Minibinder variants against a winged helix DNA-binding domain-containing protein

Target sequence: MHEPRFDPVIHAPARLRICAIAAASSYVEFGELQTRLDLSKSALSKQVAQLTEAGYLSEEYVTRAGRSRLRLALTEDGLQAYRDHVRALKDIIESSAPVEELERPEVSRSDAGSGVE

Starting binder sequence: MRELRDKLRDALEKNPDVDIMFVLLHKHYVRVRVRTRNPRAIIRILMPIGEDYAKTTPLRVRERQRGPNILLVFIREEFAEEEEAEAEAEEEEQ

In silico complex, binder last:
């Protein structure tokens, strides 16, 4: 699957940021995400659960010496979906780039307007 | 599978003889790897939890024990043929 693919599970403000942070590292701790995203535990848990249910994150409790921490990592599917999503966003942005020659002639014109954008 | 993961984790956290190494939640499986000085007792605590969950979501269970180390993998039966290798992958050389 090398095609760009917009993914509405990933395309939410918090979930996109979670994916971006997790893609930059091997894993990220839940507490670190709380701080960086400025979310309550319950709000972040809901976002993480949506990504886990999509198969894009794995959640791992690691306990040693009586301390337990929750770590998150993108799965292989999640990393691929994130990269495809980023490509889709890039394509959307590039297809909306300003067109310097667009309407030299007329204003009334844009029977298209616009595209649906 | 989240509910299963939570129940397994909670049961392990209540047992003082357990050094919990990893409890991993994946979409189709939960993998539990534990070090304990009483592996048989831990398995007896965890297996009924999986059996109760299996009443509504059929599971395939894989169990390995090597000395104090236990690996249990609870895999949704529907996906077991294609997920079993992944669910057990990445184990230490043993």
């Amino acid at each position: 699957m090398h095609e760009p693919r917009f993914d509405p599970v990933i395309h939410a403000p918090a979930r996109l940021r979670i994916c971006a942070i997790a893609a930059a590292s091997s894993y990220v701790e839940f507490g670190e995400l709380q701080t960086r995203l400025d979310l309550s535990k319950s709000a972040l848990s809901k976002q993480v659960a949506q990504l886990t249910e999509a198969g894009y994150l794995s959640e791992e409790y690691v306990t040693r010496a009586g301390r337990s921490r929750l770590r998150l990592a993108l799965t292989e599917d999640g990393l691929q979906a994130y990269r495809d999503h980023v490509r889709a966003l890039k394509d959307i942005i590039e297809s909306s780039a300003p067109v310097e020659e667009l309407e030299r002639p007329e204003v009334s014109r844009s029977d298209a307007g616009s595209g649906v954008e | 599978m989240r509910e299963l993961r939570d129940k397994l984790r909670d049961a392990l956290e209540k047992n003082p003889d357990v050094d919990i190494m990893f409890v991993l939640l994946h979409k189709h499986y939960v993998r539990v790897r534990v070090r304990t000085r009483n592996p048989r007792a831990i398995i007896r605590i965890l297996m009924p939890i999986g059996e109760d969950y299996a009443k509504t979501t059929p599971l395939r269970v894989r169990e390995r024990q090597r000395g104090p180390n236990i690996l249990l993998v609870f895999i949704r039966e529907e996906f077991a043929e294609e997920e079993e290798a992944e669910a057990e992958a990445e184990e230490e050389e043993q």

All structures and changes in binding here are predictions, and none is a measurement.

Mutant 1. Relative to the starting design, phenylalanine 22 to serine is predicted to strongly favor complex formation. This binder strand position still rests against target Glu60 and Val62, and now hydrogen-bonds to Glu60, so a small polar group probably fits better than a ring. Elsewhere, contacts form with target Thr63 and Thr75, while the binder's first helix loses some. Ser22 is carried forward.

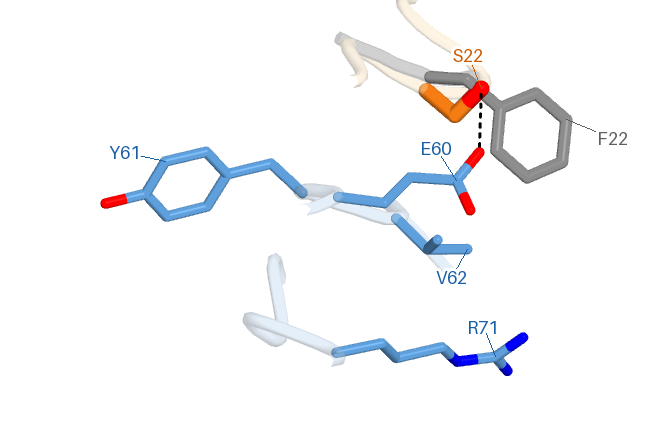
Phenylalanine 22 to serine, with the old side chain gray, the new one orange, and target Glu60, Tyr61, Val62 and Arg71 blue. Each close-up shows one of several predicted models, with close polar atoms joined by dashes; the text goes by what most predictions agree on, which may be fewer bonds.

Mutant 2. When serine 22 to phenylalanine and glutamine 94 to threonine are applied, predicted binding weakens sharply. The hydrogen bond to target Glu60 disappears, while binder position 94 has no lasting contact either way. The reversal of mutant 1 probably explains the loss.

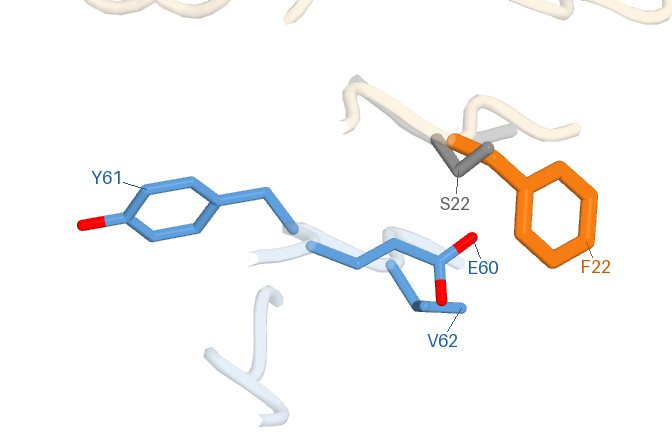
Serine 22 to phenylalanine, beside target Glu60, Tyr61 and Val62.

Mutant 3. Leucine 25 to lysine with glutamate 91 to glutamine: predicted affinity is far down. Binder Leu25 lies against target Thr52 and Glu59 and pairs with the Glu59 backbone, while binder loop residue Glu91 sits near the like charge of target Glu60. The mutant cannot be placed reliably, and the two effects cannot be separated.

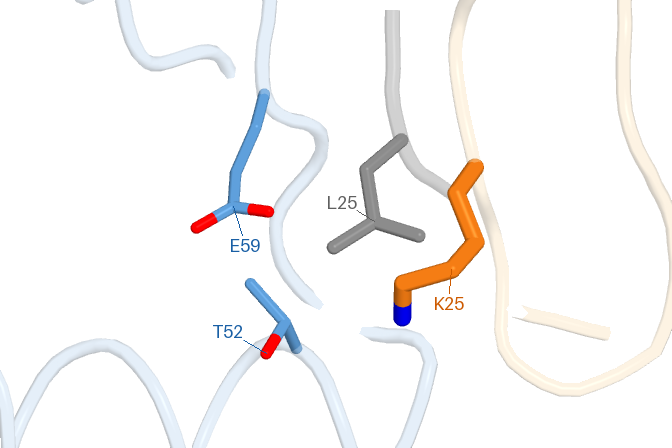
Leucine 25 to lysine, beside target Thr52 and Glu59.

Mutant 4. Relative to the best design so far, leucine 25 to glutamine is predicted to strongly disfavor complex formation. No dependable binding arrangement emerges. A polar amide may be a poor substitute for leucine against the nonpolar parts of target Thr52 and Glu59.

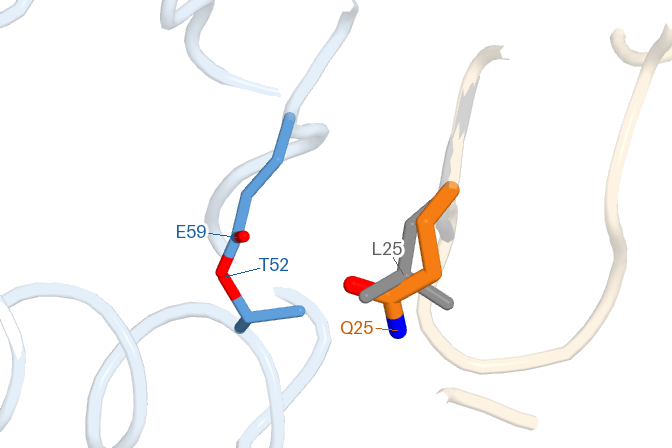
Leucine 25 to glutamine, overlaid on the earlier design's pose, with target Thr52 and Glu59.

Mutant 5. With glutamate 86 to leucine, binding is expected to stay about the same. This residue in the binder's third helix sits near target Glu76, and leucine removes the like charge but only grazes that residue. The repulsion apparently costs little, and Glu86 stays.

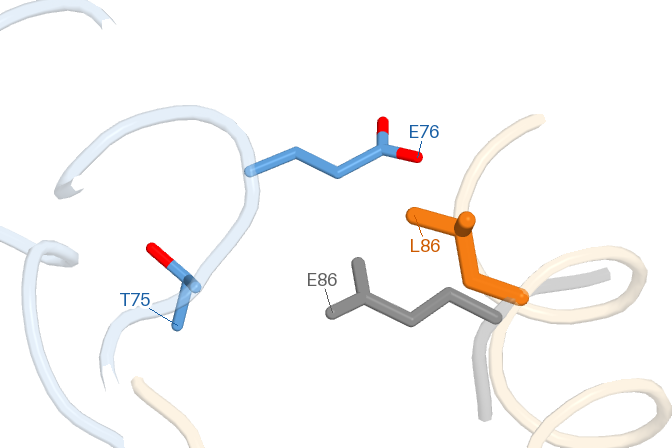
Glutamate 86 to leucine, beside target Thr75 and Glu76.

Mutant 6. Lysine 27 to alanine: predicted affinity is down. In this binder loop, lysine lies against target Glu53 and Gly55, whereas alanine only brushes them and Thr52. The methyl group probably lacks the reach, and a positive charge near Glu53 may also matter.

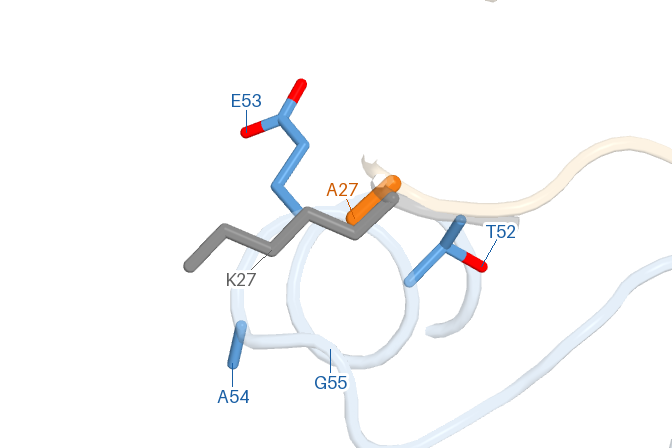
Lysine 27 to alanine, beside target Thr52 through Gly55.

Mutant 7. Against the best design so far, lysine 27 to leucine with glutamate 93 to tryptophan is computed to make complex formation much less favorable. The replaced binder loop residues supply contacts with target Glu53 and Gly55 and a salt bridge to target Arg71, respectively. The mutant's placement is uncertain, and either mutation could be responsible.

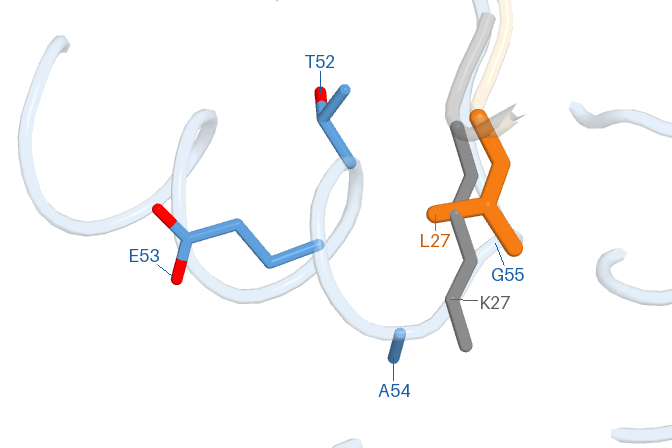
Lysine 27 to leucine, beside target Thr52 through Gly55.

Mutant 8. When leucine 25 to tyrosine is applied, modelled binding weakens greatly. The backbone hydrogen bond to target Glu59 survives, but packing against Thr52 and Glu59 does not. Taken with glutamine, this suggests that the site prefers both leucine's shape and its nonpolar character.

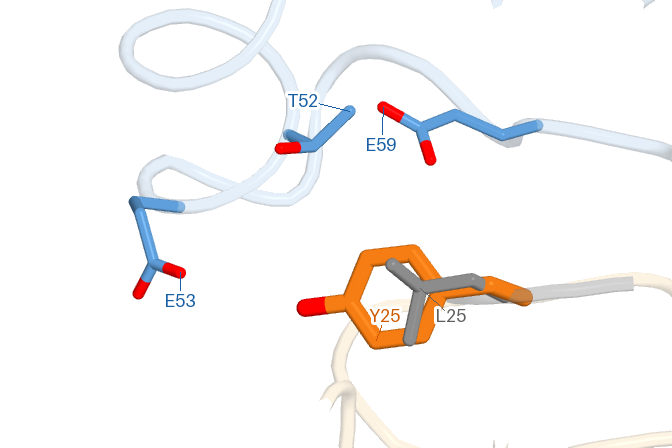
Leucine 25 to tyrosine, beside target Thr52, Glu53 and Glu59.

Mutant 9. Serine 22 to tyrosine with alanine 54 to serine: predicted affinity is far down. No trustworthy complex results. Binder Ala54, in the second helix, has no regular target contact, whereas Ser22 hydrogen-bonds to target Glu60. A poorly fitting ring would agree with the phenylalanine results, though this pair does not isolate it.

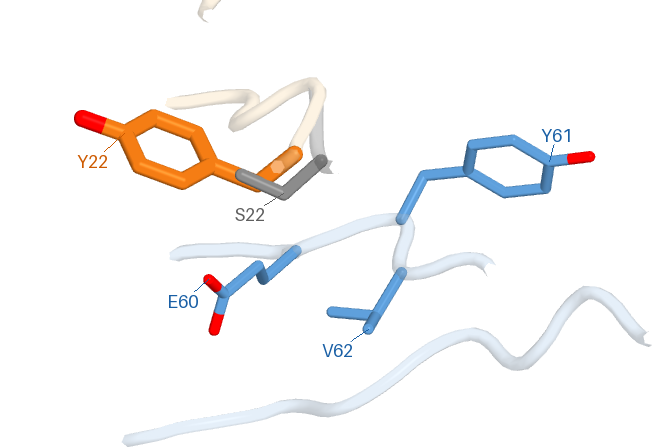
Serine 22 to tyrosine, beside target Glu60, Tyr61 and Val62.

Mutant 10. Relative to the best design so far, lysine 27 to aspartate is predicted to strongly disfavor complex formation. The binder's position is too uncertain to read new contacts. Aspartate shortens the side chain and may repel target Glu53, which could explain a larger loss than with alanine.

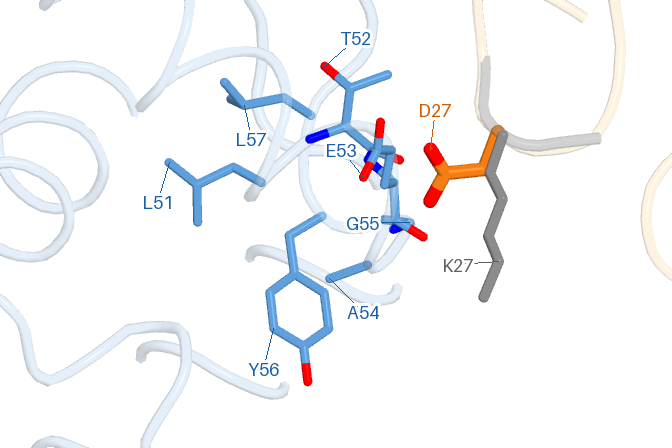
Lysine 27 to aspartate, overlaid on the earlier design's pose, with target Leu51 through Leu57.

Mutant 11. With isoleucine 20 to glutamate, binding is expected to strengthen. This binder strand residue exchanges a backbone hydrogen bond to target Thr63 for packing and a salt bridge with target Arg64. An acidic group plausibly suits that basic neighbor. Binder Glu13 also engages target Tyr61, and binder Arg5 gains a salt bridge as Arg31 loses one. Glu20 is carried forward alongside Ser22.

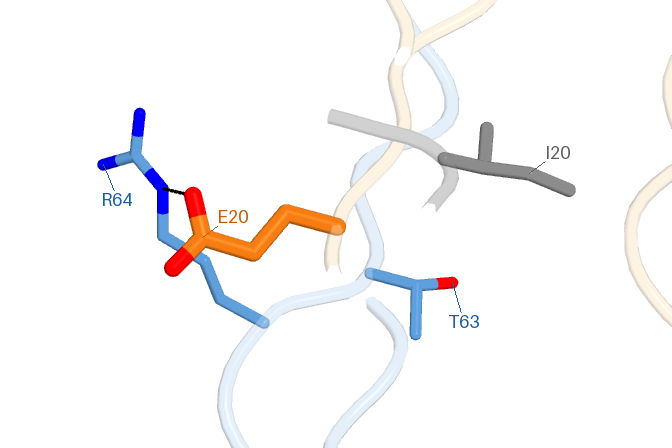
Isoleucine 20 to glutamate, beside target Thr63 and Arg64.

Mutant 12. Valine 23 to methionine: predicted affinity is essentially flat. Both residues pair with target Tyr61 backbone to backbone, which probably explains why the side chain matters little. Val23 stays.

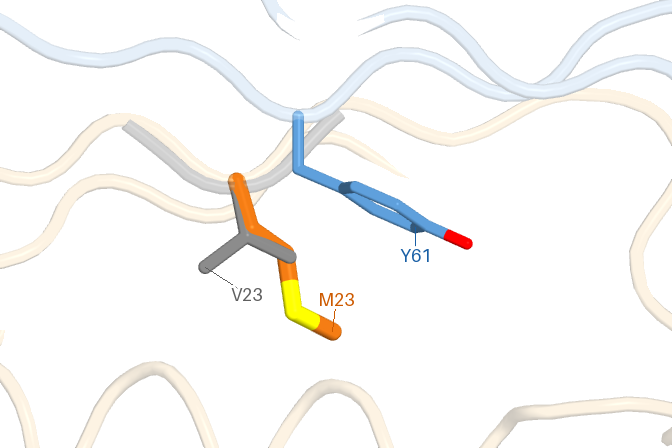
Valine 23 to methionine, beside target Tyr61.

Mutant 13. Compared with the best design so far, arginine 9 to lysine with leucine 24 to asparagine is predicted to leave complex formation largely unaffected. Binder helix position 9 still leans on target Tyr61. Binder strand position 24 keeps target Glu60 but loses Ser58. Offsetting effects remain possible, and neither mutation is kept.

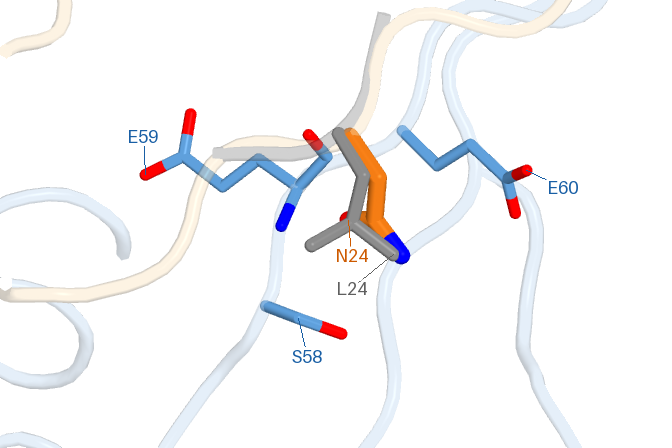
Leucine 24 to asparagine, beside target Ser58, Glu59 and Glu60.

Mutant 14. When arginine 5 to lysine and histidine 26 to arginine are applied, computed binding strengthens. Binder helix position 5 gives up its salt bridge to target Glu59. On the binder strand, His26 scarcely reaches target Thr75, but Arg26 settles against both Thr75 and Ser58. That added packing may help, although neither mutation is tested alone. Both are carried forward.

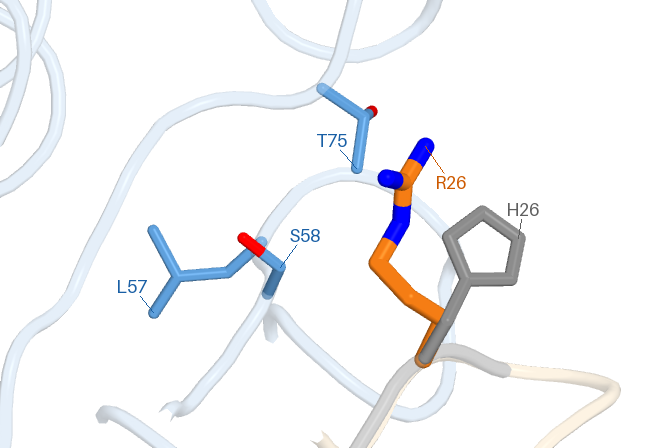
Histidine 26 to arginine, beside target Leu57, Ser58 and Thr75.

Mutant 15. Glutamate 20 to aspartate: predicted affinity is about level. Aspartate stays against target Arg64 but trades the salt bridge for a hydrogen bond to the target Ala65 backbone. Either acid seems to serve, so that particular bridge appears dispensable. Glu20 stays.

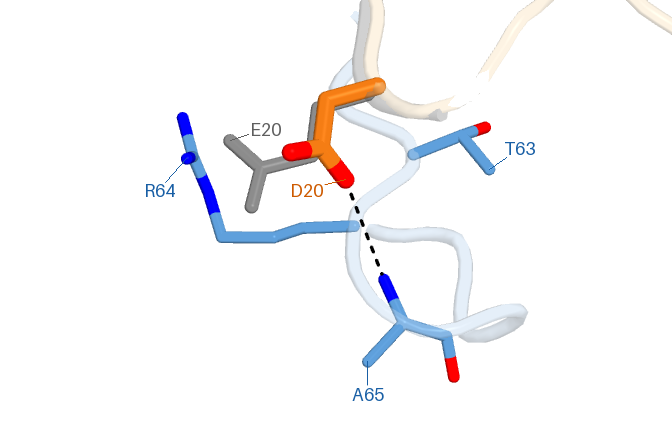
Glutamate 20 to aspartate, beside target Thr63, Arg64 and Ala65.

Mutant 16. Relative to the best design so far, glutamate 13 to valine is predicted to have little effect on complex formation. This binder helix position loses its hydrogen bond and most of its contact with target Tyr61, suggesting that they contribute little. Glu13 stays.

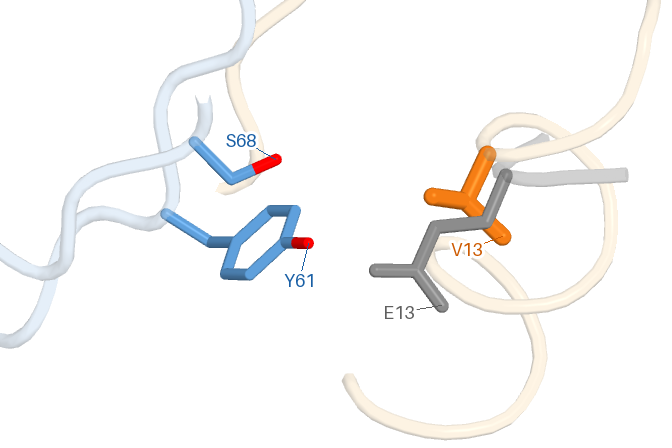
Glutamate 13 to valine, beside target Tyr61 and Ser68.

Mutant 17. With arginine 9 to lysine alone, binding is expected to remain much as it is. Either long, basic side chain rests on target Tyr61, consistent with mutant 13. Arg9 stays.

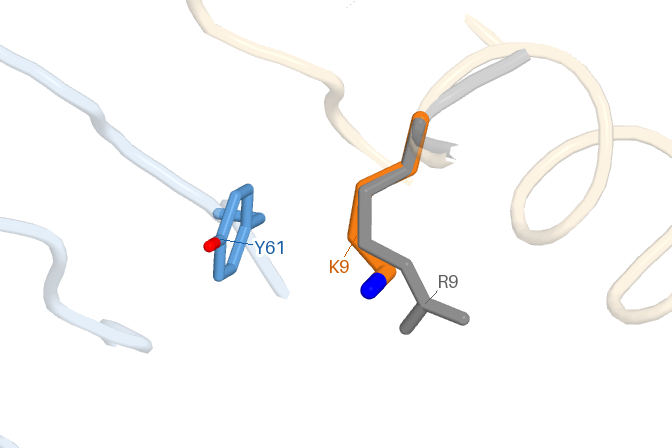
Arginine 9 to lysine, beside target Tyr61.

Mutant 18. Leucine 24 to glutamate with arginine 26 to valine: predicted affinity is far down. Binder position 24 still touches target Glu60, now acid against acid, and Val26 keeps target Ser58 but loses Thr75. Repulsion, lost packing or both could account for the drop.

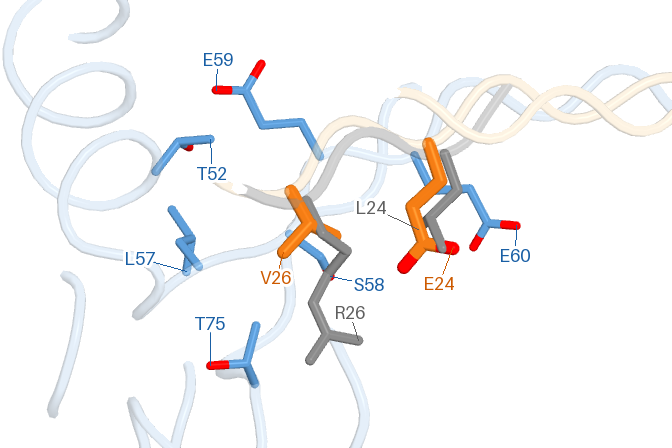
Leucine 24 to glutamate and arginine 26 to valine, with target residues including Ser58, Glu60 and Thr75.

Mutant 19. Against the best design so far, methionine 21 to isoleucine is predicted to leave complex formation about the same. This binder strand residue loses contact with target Tyr61 but keeps its packing and backbone pairing with Thr63, which may be enough. Met21 stays.

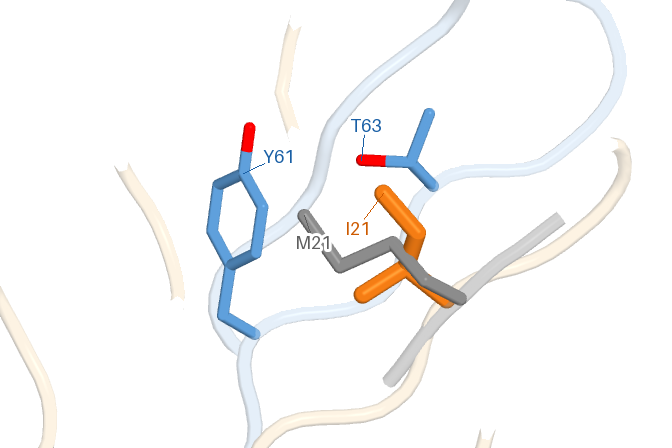
Methionine 21 to isoleucine, beside target Tyr61 and Thr63.

The best design overall is mutant 14, which differs from the start by Lys5, Glu20, Ser22 and Arg26. It is predicted to bind far better than the starting design, with a confidently modelled interface.

Final binder sequence: MRELKDKLRDALEKNPDVDEMSVLLRKHYVRVRVRTRNPRAIIRILMPIGEDYAKTTPLRVRERQRGPNILLVFIREEFAEEEEAEAEAEEEEQ

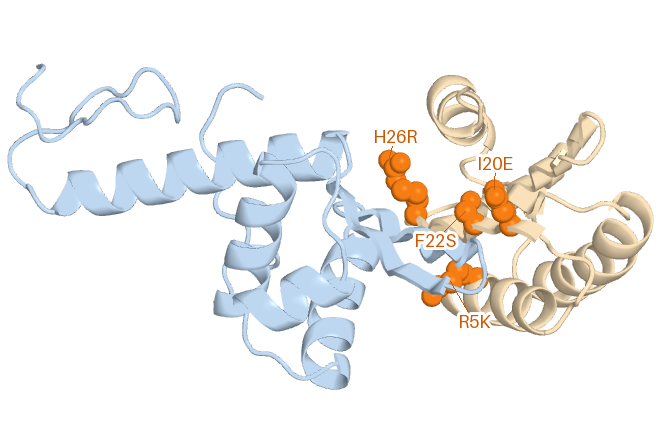
The final complex, with the target pale blue, the binder pale orange and the side chains that differ from the start as orange spheres.

The predictions favor a binder strand whose positions 21, 23 and 25 pair with the backbone of target Thr63, Tyr61 and Glu59. Along it, they favor an acid at 20 beside target Arg64, a small hydrogen-bonding serine at 22 beside target Glu60, and leucine at 25 against target Thr52 and Glu59. The following loop does best with a long, basic lysine at 27 near target Glu53. Arginine at 26, reaching target Ser58 and Thr75, has support only from paired mutations. Binder positions 9, 13, 21, 23 and 86 tolerate the substitutions tried. The predictions argue against aromatic rings at 22, polar or aromatic replacements at 25, short or acidic residues at 27, and glutamate at 24 combined with valine at 26.